# Minibinder variants against the bacterial toxin YhaV

Target sequence: MQRHGWTLLFHDCVIEQLRKLHAAVLRAQENDPEGFESNANVKLFRALSQLMLDAVPGDPARDEYRQGNTLGEAHRHWRRAKIGRRFRLFFRYDSKVKVIVYAWVNDEQTLRSAGSKSDPYAVFEKMLGRGSPPDDWNALVQGSKRDWSKLE

Starting binder: NKKKKKKSRKKFLKPMFEQMFGKEAAKKLKKLDPKDRVKVVEKEIDKGGDELEKKLKKMGISKKDAKKLRKSYKGIYKFFGKLYIDKVLLNQ

The two are predicted to dock like this:
Amino acid sequence: MQRHGWTLLFHDCVIEQLRKLHAAVLRAQENDPEGFESNANVKLFRALSQLMLDAVPGDPARDEYRQGNTLGEAHRHWRRAKIGRRFRLFFRYDSKVKVIVYAWVNDEQTLRSAGSKSDPYAVFEKMLGRGSPPDDWNALVQGSKRDWSKLE
Amino acid sequence: NKKKKKKSRKKFLKPMFEQMFGKEAAKKLKKLDPKDRVKVVEKEIDKGGDELEKKLKKMGISKKDAKKLRKSYKGIYKFFGKLYIDKVLLNQ
Repeated sequence: MQRHGWTLLFHDCVIEQLRKLHAAVLRAQENDPEGFESNANVKLFRALSQLMLDAVPGDPARDEYRQGNTLGEAHRHWRRAKIGRRFRLFFRYDSKVKVIVYAWVNDEQTLRSAGSKSDPYAVFEKMLGRGSPPDDWNALVQGSKRDWSKLE
Repeated sequence: NKKKKKKSRKKFLKPMFEQMFGKEAAKKLKKLDPKDRVKVVEKEIDKGGDELEKKLKKMGISKKDAKKLRKSYKGIYKFFGKLYIDKVLLNQ
């Protein structure tokens, strides 16, 4: 899918989070249709979709996506988009080929909490240290191999 | 309440589809017979896949790995496109 000339890829690490969130949205529709529009997961999924499919592809180089040294000095090339106070979408891009890779978004087990081991920056830094997602750009791009077509 | 669920689903899924495929694609799909809607989504995805392979070649990624990545890309977009078709357009 191309948006504003950008090709959008989804690393397996973010796909797993999207599956969990989508399932929560479907449960909200079934279990509480009266509260669907105000449900926290529905709001999160809507905001995340807007970021990934419109705002970020509009200009992934925006200063607001820079995280500085929060993931460590070696990881300044990583970007993140904020969703409220508690959620962060991590991504990278390459302007020469116009590719964006969405790598990970935190969940309710990893809410923003500075100094905590469960803080999304702390968790993502450890994920990078384990290589999942990888820090290498070509490896990151190639990590989007999950076959979504087998979803029901 | 079935009508309330359907209206809420449309308000959620239509903007998502428009962001992924564009407003013009959404207008086009609404006017098509149901049997042709999935084919149009697949055609748009294939165009995106052709461009993806060109970009991956420029990055030095092998043809074998580029084809695996294109399959995942197609799967993701097909899932979201079919969700809109099935839950919004077919349930009118």

All structures and binding effects described here are computational predictions that await experimental testing.

## 1. p.Phe21Ile

Binder Phe21, in helix 1, rests against target Met1. The mutant is predicted to engage YhaV less strongly than the incumbent, the best design so far. It cannot be placed reliably, but isoleucine may lack the ring's reach toward the methionine.

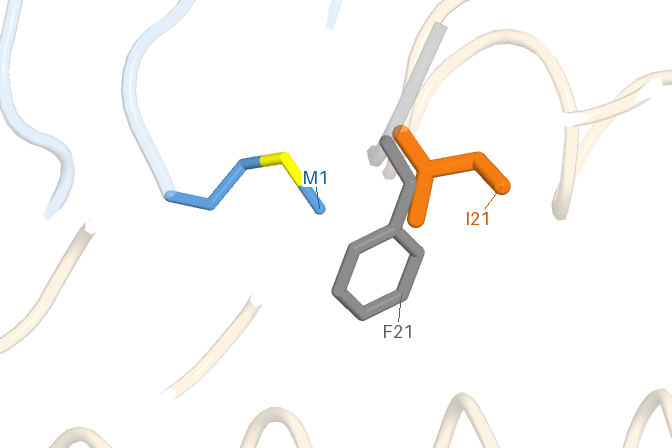
The p.Phe21Ile change near target Met1, with the old side chain gray, the new one orange and target residues blue. In every panel, a dashed line is a polar contact in that particular model; the text goes by what most predictions agree on, which may be fewer bonds.

## 2. p.Ile61Phe

Binder loop residue Ile61 contacts target Gln142. With p.Ile61Phe, binding is expected to be weaker. The pose is uncertain; a ring may be too bulky beside this target helix.

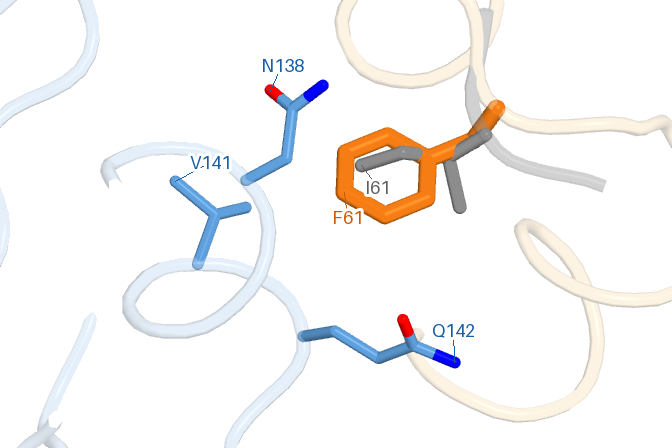
The p.Ile61Phe change with target Asn138, Val141 and Gln142.

## 3. p.Tyr77Lys

Binder Tyr77, in helix 4, lies against target Met1 and Phe10. Relative to the incumbent, the predicted outcome is a loss. No dependable pose emerges, though a charged lysine probably suits these nonpolar neighbors poorly.

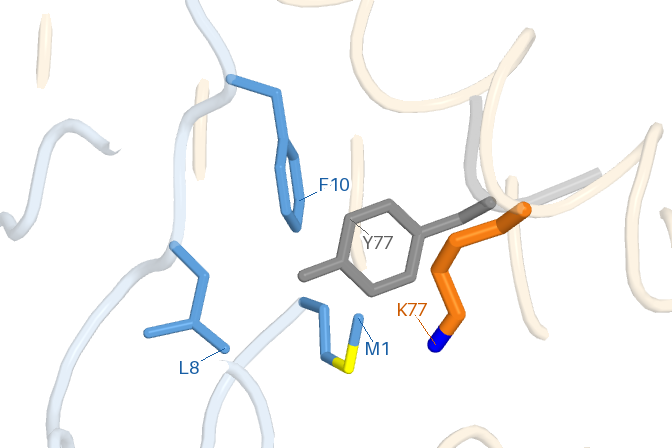
The p.Tyr77Lys change with target Met1, Leu8 and Phe10.

## 4. p.Leu52Phe

Binder Leu52, in helix 3, meets Leu9 on a target strand. The modelled verdict is detrimental, and the mutant's placement is unresolved. Both side chains are hydrophobic, so size or shape is the likelier problem.

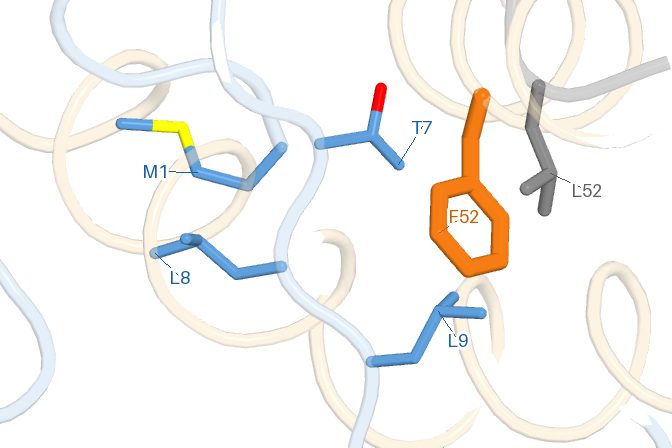
The p.Leu52Phe mutant overlaid on the incumbent's pose, with target Met1, Thr7, Leu8 and Leu9.

## 5. p.Glu51Gln

Binder Glu51, in helix 3, touches target Gln2. This mutant is predicted to engage less strongly than the incumbent. Its contacts are uncertain, leaving the cost of removing the charge unexplained.

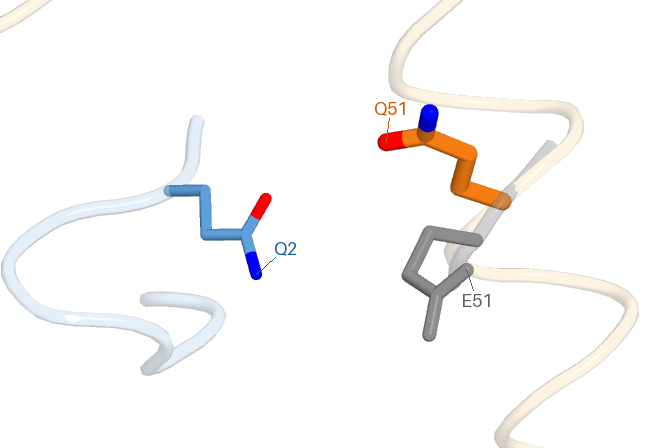
The p.Glu51Gln change beside target Gln2.

## 6. p.Ser8Lys + p.Asp65Gln + p.Ile76Leu + p.Phe79Tyr

Binder Ser8 contacts target Phe36, and Asp65 grazes target Gln142. In binder helix 4, Ile76 and Phe79 both meet target Trp148, with Ile76 also reaching target Ile15. The mutant is expected to bind less tightly. It has no trustworthy pose, and no single change can be blamed.

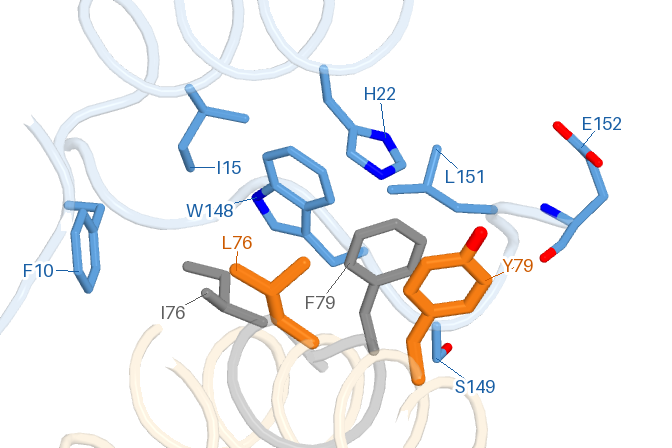
The p.Ile76Leu and p.Phe79Tyr changes overlaid on the incumbent's pose, with target Phe10, Ile15, His22 and Trp148.

## 7. p.Ser72Thr

Binder Ser72, in helix 4, hydrogen-bonds to the backbone of target Ser144 and Arg146 and contacts target Lys145. The computed outcome is a loss, with no settled placement. Threonine keeps the hydroxyl, so its extra methyl may crowd the target loop.

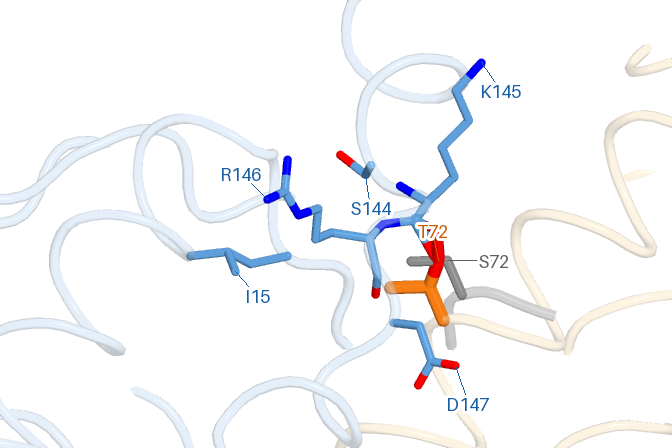
The p.Ser72Thr change with target Ser144, Lys145, Arg146 and Asp147.

## 8. p.Met16Trp + p.Phe21Leu + p.Lys55Gln + p.Leu83Thr

Binder Met16, Phe21 and Leu83 contact target Phe45, Met1 and His22, respectively. Binder Lys55, in helix 3, hydrogen-bonds to target Thr7 and the backbone of target Gly5, Val97 and Lys98. The combination is predicted to be detrimental, and its pose is unreliable. Glutamine may not reproduce the lysine's bonding network, but the changes cannot be separated.

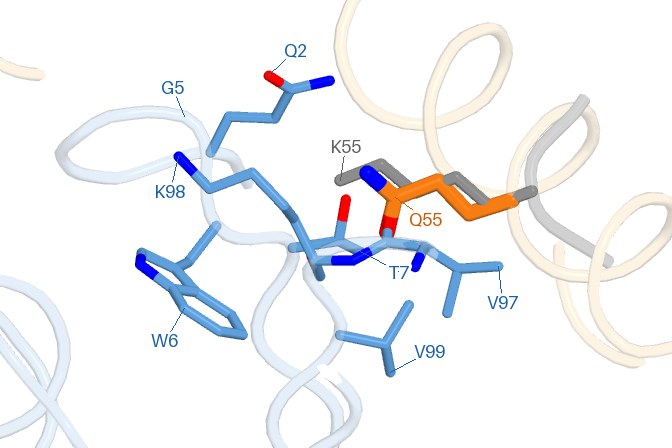
The p.Lys55Gln change overlaid on the incumbent's pose, with target Gly5, Thr7, Val97, Lys98 and Val99.

## 9. p.Leu13Tyr

Binder Leu13, in helix 1, makes no consistent contact with YhaV. The mutant is predicted to engage far more strongly and becomes the incumbent. Tyr13 lies against target His22 and Gln29 and hydrogen-bonds to both, suggesting that a long, hydroxyl-tipped ring reaches polar groups that leucine cannot use. Elsewhere, binder Met59 gains a backbone hydrogen bond to target Asn138, while binder Lys5 loses one to target Gln29.

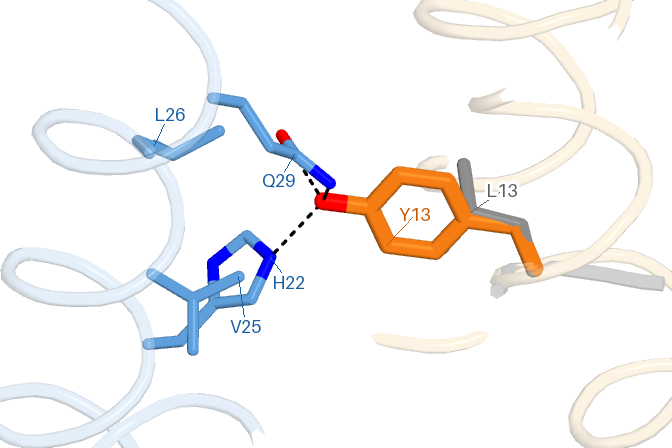
The p.Leu13Tyr change with target His22, Val25, Leu26 and Gln29.

## 10. p.Ser72Leu

In the incumbent, binder Ser72 hydrogen-bonds to target Ser144 and the Arg146 backbone. With p.Ser72Leu, binding is expected to be much weaker. Leucine presses against target Ser144, Lys145 and Arg146 without those bonds, and binder Phe79 loses contact with target Glu152. Together with the threonine result, this suggests that the loop leaves little room.

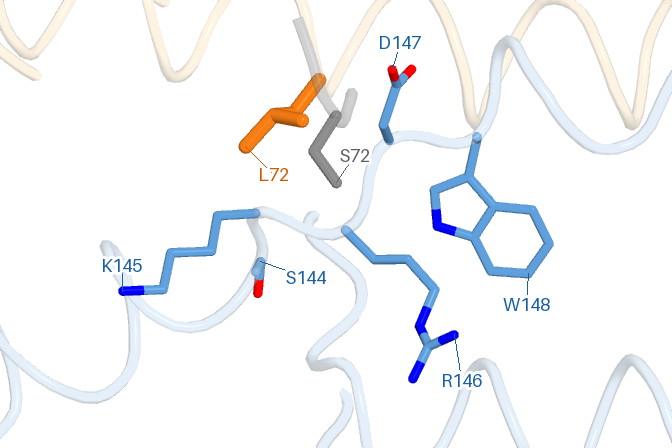
The p.Ser72Leu change beside target Ser144 through Trp148.

## 11. p.Phe21Leu

Binder Phe21 still rests against target Met1. The predicted outcome is a large loss. Leucine only brushes Met1, which binder Met20 now contacts, and binder Tyr13 loses its hold on target Gln29. As isoleucine also fares worse, the ring may help seat helix 1 as a whole.

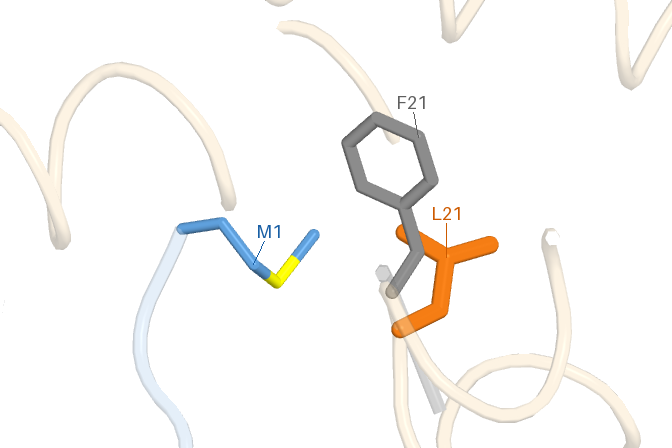
The p.Phe21Leu change near target Met1.

## 12. p.Ile76Leu

Binder Ile76 contacts target Ile15 and Trp148. The modelled verdict is inconsequential, and the incumbent stays. Leucine keeps Trp148 and exchanges Ile15 for target Phe10, so this hydrophobic patch appears to accept either isomer.

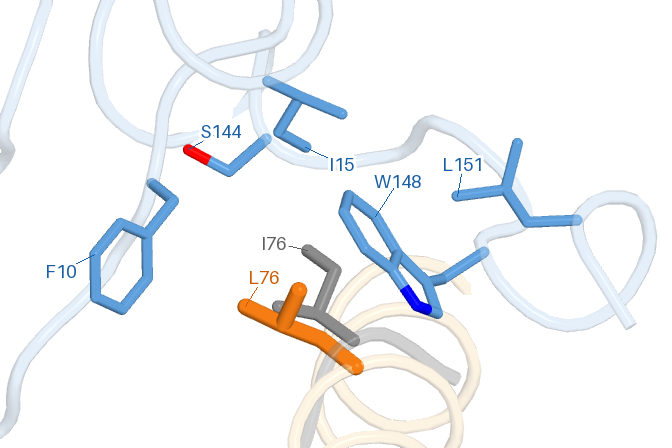
The p.Ile76Leu change with target Phe10, Ile15 and Trp148.

## 13. p.Gln19Asp + p.Lys55Gln + p.Leu56Trp + p.Leu69Tyr

Binder Gln19 makes a backbone hydrogen bond with target Arg3 and touches target Leu53, while Lys55 bonds to target Thr7 and nearby backbone. Binder Leu56 skims target Val141, and Leu69 contacts target Val141, Gln142 and Ser144. The mutant is predicted to engage far less strongly than the incumbent, and its position is undetermined. Losing the lysine or crowding Val141 with large rings could contribute, but neither is tested alone.

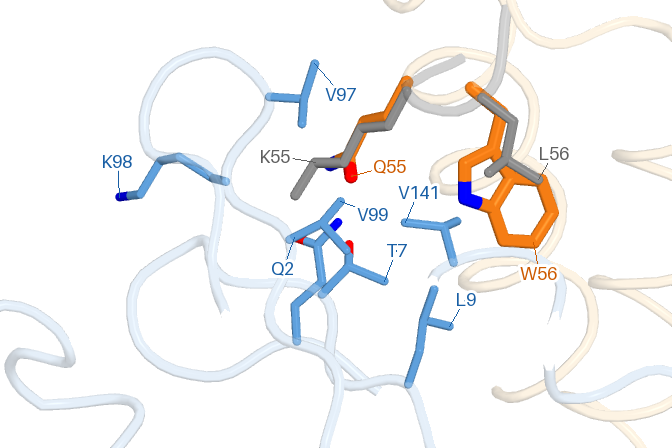
The p.Lys55Gln and p.Leu56Trp changes overlaid on the incumbent's pose, with target Thr7, Leu9, Val97 and Val141.

## 14. p.Lys5Ala + p.Ile45Val + p.Leu69Ile + p.Ser72Gly

Binder Lys5 forms a salt bridge with target Glu30 and touches target Pro33, while Ile45 grazes target Met1. Binder Leu69 contacts target Val141, Gln142 and Ser144, and Ser72 hydrogen-bonds to the target's Ser144–Arg146 loop. The mutant is expected to bind more tightly and becomes the incumbent.

Ala5 keeps only the Pro33 contact, Val45 has no consistent partner, and Ile69 trades Ser144 for target Leu9. Gly72 sits lightly against the loop without serine's bonds, suggesting that small size matters more there than a hydroxyl. Binder Asn1 and Ser8 gain backbone-mediated hydrogen bonds to target Glu34, as does Lys11 to target Arg46, while Tyr13 loses its bond to target His22. The binder may settle slightly differently, but no change can be credited individually.

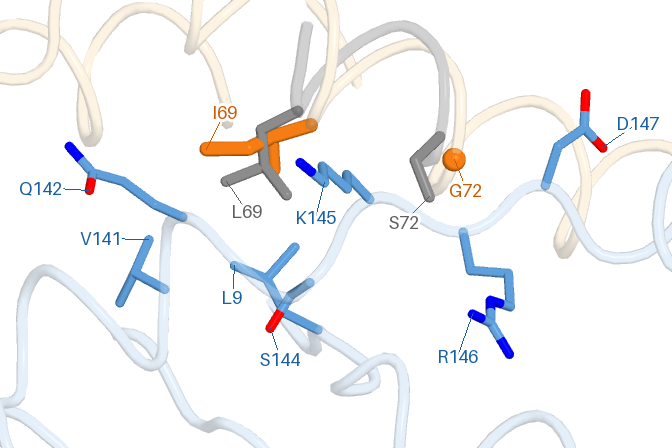
The p.Leu69Ile and p.Ser72Gly changes with target Leu9, Val141, Gln142 and Ser144 through Asp147.

## 15. p.Met59Leu

Binder Met59, in helix 3, contacts target Val97, Trp137 and Val141. The computed outcome is about even, so the incumbent stays. Leucine keeps both valines and loses Trp137, perhaps offset by a new backbone hydrogen bond with target Asn138.

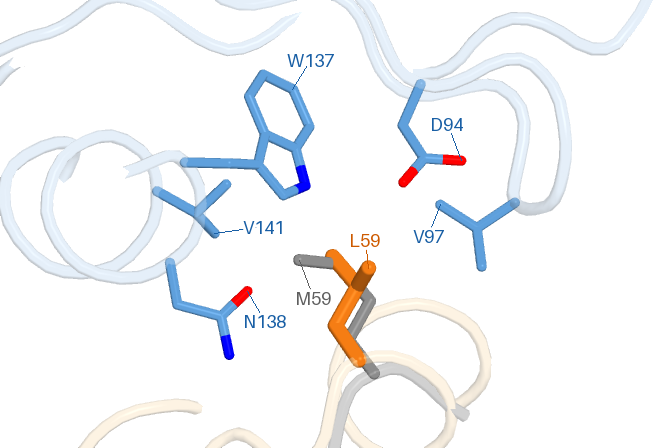
The p.Met59Leu change with target Val97, Trp137, Asn138 and Val141.

## Final design and the preferences of YhaV

The best design carries p.Lys5Ala + p.Leu13Tyr + p.Ile45Val + p.Leu69Ile + p.Ser72Gly. It is predicted to bind far better than the starting binder, through a confidently modelled interface.

Final binder: NKKKAKKSRKKFYKPMFEQMFGKEAAKKLKKLDPKDRVKVVEKEVDKGGDELEKKLKKMGISKKDAKKIRKGYKGIYKFFGKLYIDKVLLNQ

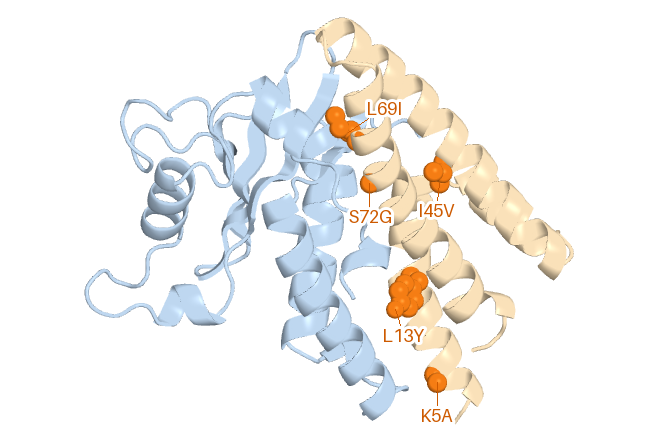
The final complex, with the target pale blue, the binder pale orange and side chains that differ from the start as orange spheres.

The predictions favor aromatic residues at binder positions 13, 21 and 77: tyrosine reaching target Gln29, phenylalanine near target Met1, and tyrosine against target Met1 and Phe10. Phe21 is not a steady contact in the final model, so its role may be indirect. Binder Phe12, Phe79 and Phe80 add packing around target Phe45, His22 and Trp148, and Lys55 bonds to target Thr7 and the surrounding backbone, although none is varied alone.

Medium-sized nonpolar side chains suit binder positions 52, 59, 61, 69 and 76, which face target Leu9, Phe10, Val97, Val141 and Trp148. Leucine is an even exchange at 59 and 76. The predictions argue against phenylalanine at 52 or 61, isoleucine or leucine at 21, lysine at 77 and glutamine in place of Glu51. At binder position 72, beside the target's Ser144–Asp147 loop, they favor nothing larger than serine.